# Side-chain substitutions in a minibinder against a DUF1857 protein

The target is a DUF1857 domain-containing protein from Pseudomonadota. The site combines one face of a helix with neighbouring loops and strands. All structures and binding outcomes here are computed predictions, not experimental measurements.

Target sequence: MNFEHLVVVNDPANPLASPLTREEVWFGLLCRVLDSRPFLPGLEACRILERTETEFRRELDFGSVVIRDQVTVQPMDWVRFESERTETHAGGTLTIAIEEPAPETMVLRFEYRTTLSEHTSGDDVAYAEFVKSAYHASDLDTLRVIRMIAESSRLH

Starting minibinder, 94 residues: NPLDTSAVREALRMIDKLSAAIDSSPEDLKRLLRELLDTFKRNFKGSDKVALMMIFYAIADNPKYFPTPEAREKMKEVVKEFFNGVDVPEFLSN

The target helix presents Tyr127, Phe130 and Tyr135, while the loops contribute Phe62 to Val65 and Glu87 to Ala90. Each round alters the running best binder, initially the starting design, and is compared with it.

## Round 1: Leu3Ser

Leu3Ser is predicted to leave the stability of the complex about unchanged. Leucine in the binder's N-terminal loop rests against target Glu129, whereas the smaller serine has no steady partner. That contact appears dispensable here, but without a gain the substitution is not kept.

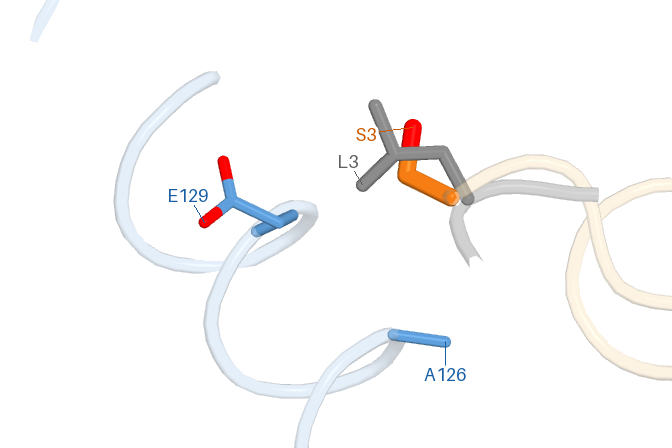
Leu3Ser, with the old side chain gray, the new one orange, and target Ala126 and Glu129 blue. Dashes in these pictures mark polar contacts in a single prediction; the description keeps to bonds found in a majority of the models.

## Round 2: Phe44Val and Asp48Leu

Together, Phe44Val and Asp48Leu are predicted to destabilize the complex strongly. In the loop before binder helix 3, Phe44 meets target Tyr127, while Asp48 lies along target Thr88 to Ala90 and hydrogen-bonds to the Ala90 backbone. Leucine's side chain cannot form that bond, but the variant has no reliable placement, and neither substitution can be singled out.

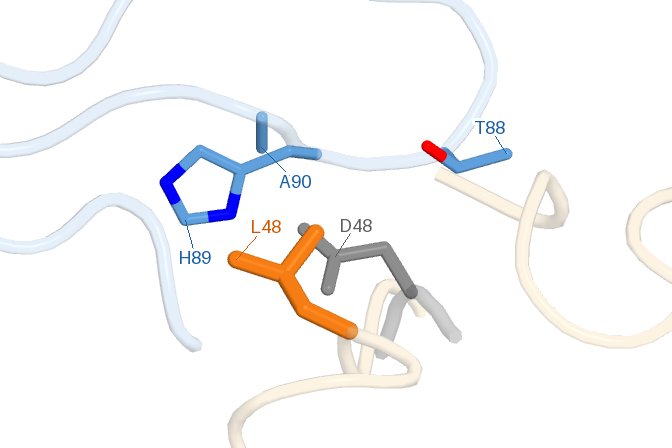
Asp48Leu beside target Thr88, His89 and Ala90.

## Round 3: Val50Ala and Phe83Val

Predicted stability holds level with Val50Ala and Phe83Val, which are not retained. In binder helix 3, Ala50 loses target Ile67 but keeps His89 and the backbone hydrogen bond with Thr88. In helix 4, Val83 preserves the backbone bond to target Ser64. Reliance on main-chain bonds may explain the tolerance.

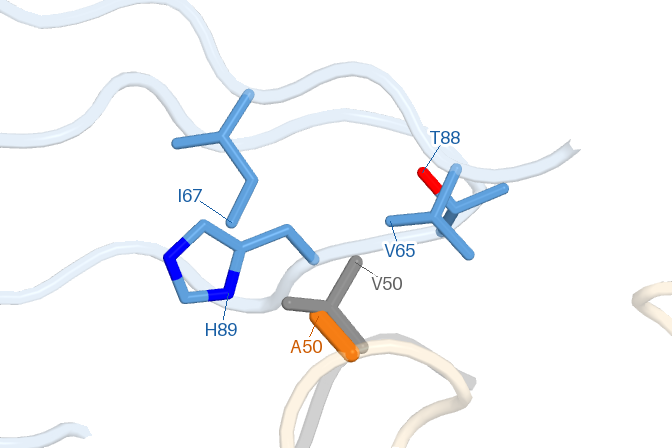
Val50Ala with target Val65, Ile67, Thr88 and His89.

## Round 4: Pro2Asn

Pro2Asn has essentially no predicted effect and is set aside. Proline in the binder's N-terminal loop only grazes target Val125 and Ala126, and asparagine grazes Ala126, so little packing seems at stake.

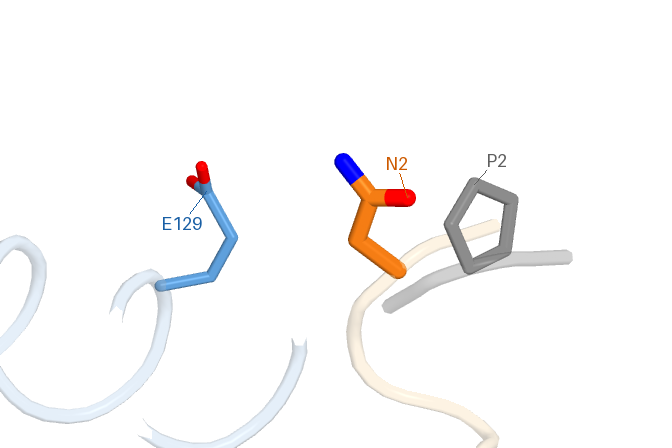
Pro2Asn near target Glu129, with the old binder superposed on the new pose.

## Round 5: Asp48Phe and Tyr57Gln

A large destabilization is predicted for Asp48Phe with Tyr57Gln. The pair removes the binder carboxylate that bonds to target Ala90 and the helix 3 ring that covers target Pro41 and Gly42. Either loss could matter, and the variant's position is too uncertain to define new contacts.

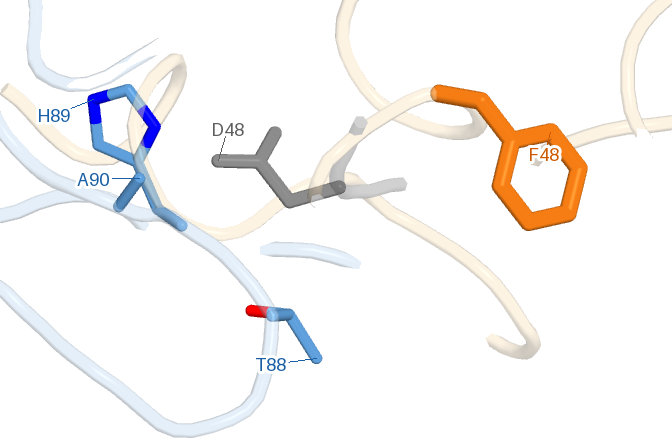
Asp48Phe near target Thr88, His89 and Ala90, with the variant superposed on the earlier pose.

## Round 6: Met53Phe

Met53Phe is predicted to destabilize the complex. Methionine in binder helix 3 lies against target Phe62. A rigid ring may fit there less well than a flexible chain, although the variant cannot be placed with confidence.

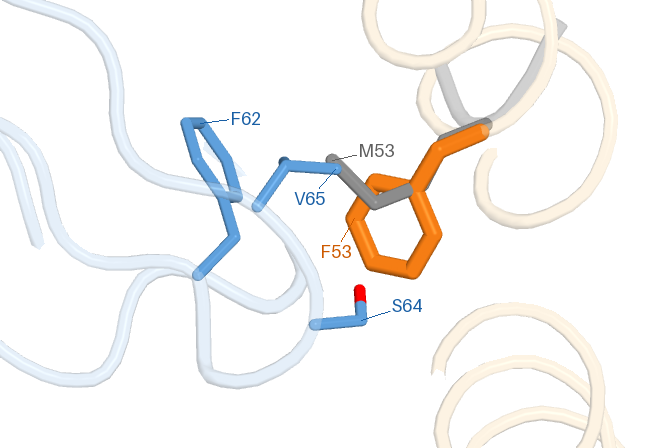
Met53Phe with target Phe62, Ser64 and Val65.

## Round 7: Lys30Glu and Met53Gln

Combining Lys30Glu with Met53Gln gives a predicted destabilization, with an uncertain binding arrangement. Lys30 in binder helix 2 has no steady target partner, so a polar amide facing target Phe62 is the likelier cause, though the charge reversal cannot be excluded.

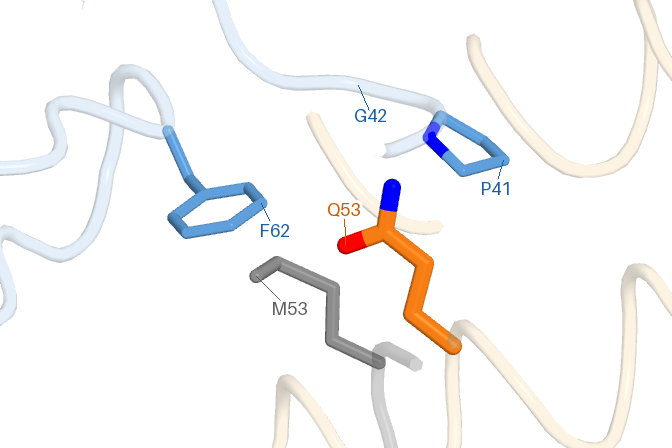
Met53Gln with target Pro41, Gly42 and Phe62.

## Round 8: Val50Phe and Ala51His

Val50Phe and Ala51His are predicted to stabilize the complex, and this variant replaces the starting design as the running best. In binder helix 3, Phe50 keeps valine's contacts and also reaches target Phe62 and Val65. His51 meets target Leu116, where alanine had no steady partner, and binder Phe40 gains target Tyr127. Fuller packing plausibly helps, but the credit belongs to the pair.

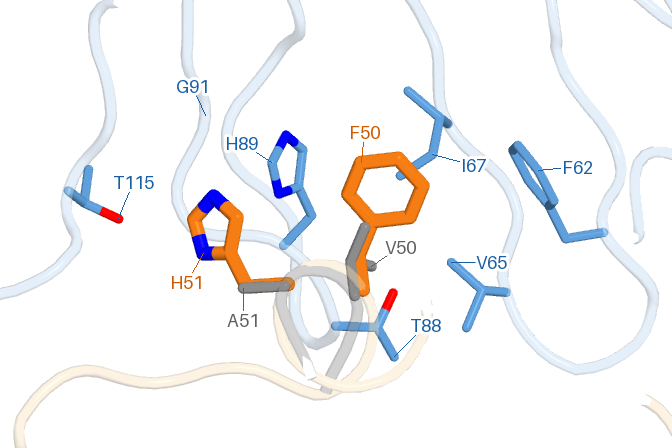
Val50Phe and Ala51His among target residues including Phe62, Val65, Ile67 and His89.

## Round 9: Lys49Leu

Lys49Leu is predicted to stabilize the complex strongly and is carried forward. At the start of binder helix 3, leucine gives up lysine's hydrogen bond to target Ser64, keeps Val65 and the Thr88 backbone bond, and adds packing against Thr88. A branched nonpolar group probably suits these methyl-bearing neighbours better than a charged one. Elsewhere, target Glu44 trades its salt bridge with binder Lys80 for a hydrogen bond with binder Asn84, and binder Val88 gains target Ser64.

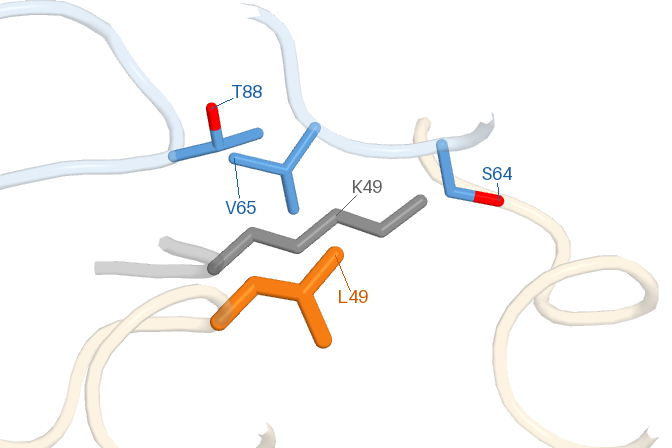
Lys49Leu with target Ser64, Val65 and Thr88.

## Round 10: Ser6Pro

With Ser6Pro, predicted stability is much the same, and serine stays. Neither residue makes a lasting target contact from this position in binder helix 1. Binder His51 loses target Leu116 at no evident cost.

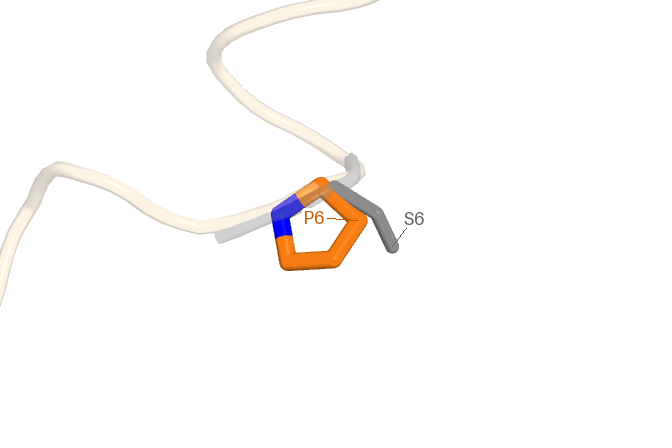
Ser6Pro, with no target residue close enough to draw.

## Round 11: Phe50Tyr

Phe50Tyr is predicted to be neutral, so phenylalanine remains. Both rings contact target Phe62, Val65, Ile67 and His89, and the backbone bond with Thr88 persists. The added hydroxyl finds no new partner.

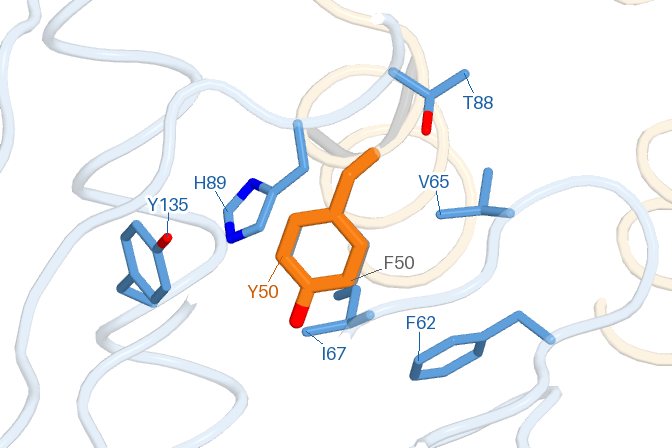
Phe50Tyr with target Phe62, Val65, Ile67, Thr88, His89 and Tyr135.

## Round 12: Thr5Ile and Ile55Gln

Thr5Ile with Ile55Gln is predicted to destabilize the complex severely. In the binder's N-terminal loop, Ile5 firms up a marginal contact with target Asp123. In helix 3, Gln55 exchanges packing against target Tyr127, Phe130 and Val131 for a hydrogen bond to the Val131 backbone. The binder shifts, and its Leu3 and Phe44 lose contacts. A polar group on this hydrophobic patch is the probable cause, though it is not tested alone.

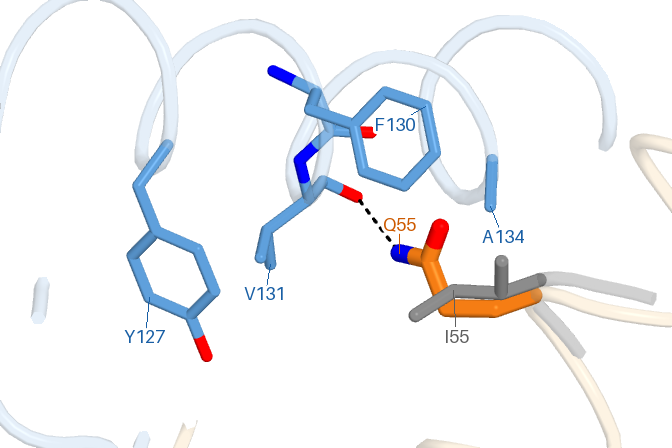
Ile55Gln with target Tyr127, Phe130, Val131 and Ala134.

## Round 13: Val8Gly

Stabilization is predicted for Val8Gly, which joins the running best. Both residues merely brush target Ala126 from binder helix 1. Nearby, however, binder Pro2, Leu3 and Thr5 gain target Glu129, Phe130 and Gly122, respectively, while binder His51 loses target Leu116. Removing the side chain may let the N-terminal segment settle closer to the target helix.

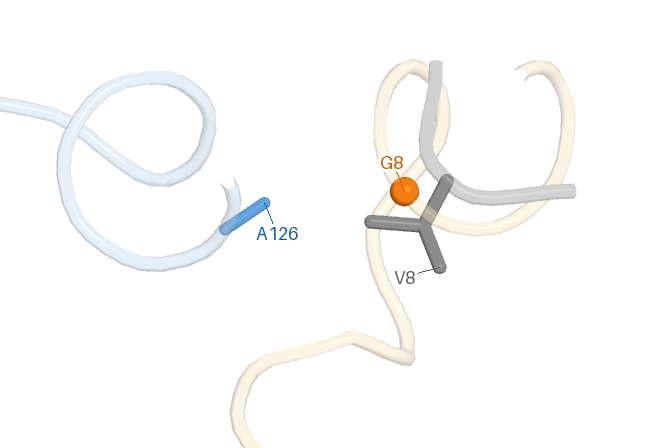
Val8Gly beside target Ala126.

## Round 14: Gly46Asn

Gly46Asn makes no appreciable difference to predicted stability and is not kept. This binder loop position stays peripheral, with glycine skimming target Leu116 and Tyr127, and asparagine skimming Asp124 and Tyr127.

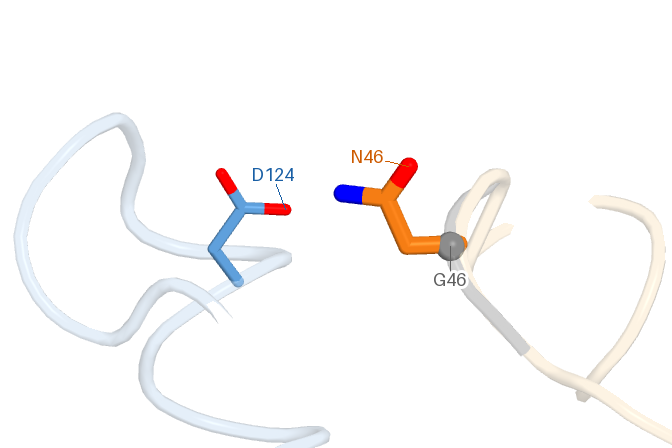
Gly46Asn beside target Asp124.

## Round 15: Pro2Val and Asp48His

Pro2Val and Asp48His are predicted to destabilize the complex. Binder Val2 keeps target Glu129 and adds Val125. Binder His48 lies along target Thr88 to Ala90 and makes a backbone hydrogen bond to target Tyr127, but the bond to Ala90 disappears. That loss may outweigh the added contacts, although the two substitutions are not separated.

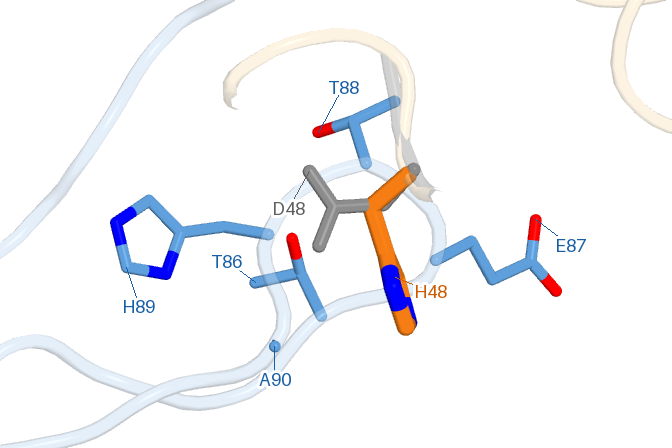
Asp48His alongside target Thr86 to Ala90.

## Round 16: Phe40Ile

The prediction for Phe40Ile is a less stable complex. Phenylalanine in binder helix 2 contacts target Phe130, whereas isoleucine meets Tyr127 instead. Binder Phe44 also loses Phe130, suggesting that an aromatic cluster has loosened.

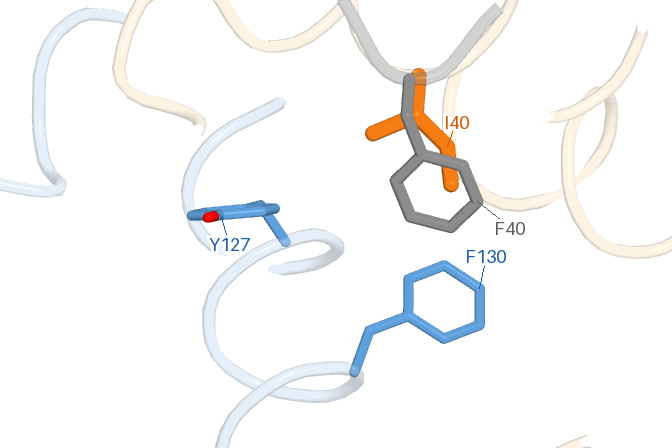
Phe40Ile with target Tyr127 and Phe130.

## Round 17: Pro2Ala and Glu73Lys

Pro2Ala and Glu73Lys leave predicted stability about where it is, and neither is adopted. Binder Ala2 preserves proline's contact with target Glu129, while position 73 in helix 4 has no steady target partner with either charge.

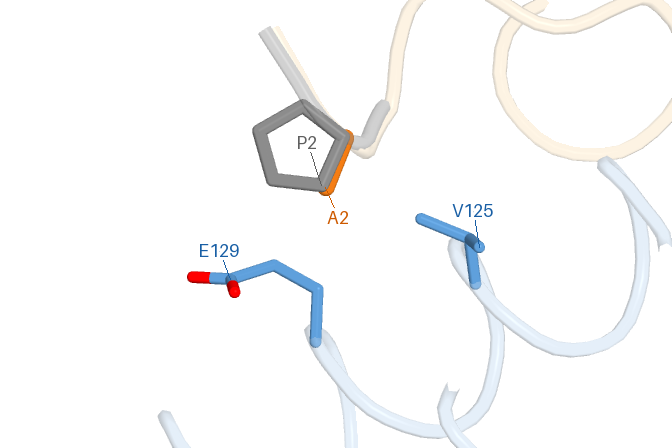
Pro2Ala near target Val125 and Glu129.

## Round 18: Leu3Trp

Leu3Trp is predicted to destabilize the complex. Binder Leu3 now touches target Ala126, Glu129 and Phe130. Tryptophan loses Ala126, and binder Met54 loses target Ala134. The bulky indole may disturb how the binder sits along the target helix.

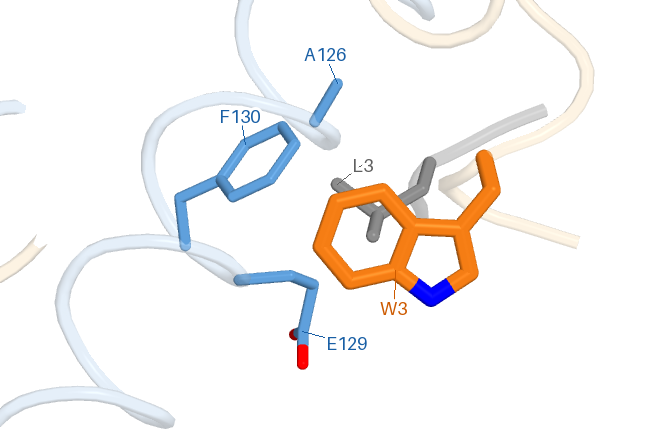
Leu3Trp with target Ala126, Glu129 and Phe130.

## The final design

The overall best carries Val8Gly, Lys49Leu, Val50Phe and Ala51His, and is predicted to form a far more stable complex than the starting design, with a confidently modelled interface.

Final sequence: NPLDTSAGREALRMIDKLSAAIDSSPEDLKRLLRELLDTFKRNFKGSDLFHLMMIFYAIADNPKYFPTPEAREKMKEVVKEFFNGVDVPEFLSN

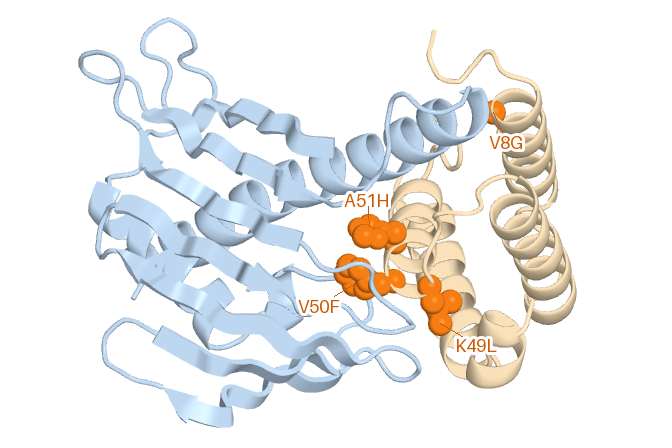
The final complex, with the target pale blue, the binder pale orange and side chains that differ from the start as orange spheres.

## What the target wants from a binder

The predictions favor a largely hydrophobic binder helix 3 spanning the target's loops and helix. On the loop side, they prefer leucine to lysine at binder position 49, against target Val65 and Thr88, and flexible methionine at 53, against target Phe62. Phenylalanine or tyrosine at 50 is favored together with His51, which in the final model packs against target Val131 and Tyr135 and hydrogen-bonds to the latter. Binder positions 49 and 50 pair with the backbone of target Thr88, and Asp48 bonds to that of Ala90. This aspartate seems worth keeping, although every replacement comes with a second substitution.

Around target Phe130, the predictions favor an aromatic ring at binder position 40, probably supported by Phe44 and nonpolar Ile55. Glycine is preferred to valine at 8, apparently allowing closer N-terminal packing. Binder positions 2, 6, 46, 73 and 83 tolerate some variation without benefit.

The predictions argue against tryptophan at 3, isoleucine at 40 and phenylalanine at 53. With less certainty, because the evidence comes from paired substitutions, they also disfavor glutamine in place of the packing side chains at 53, 55 and 57.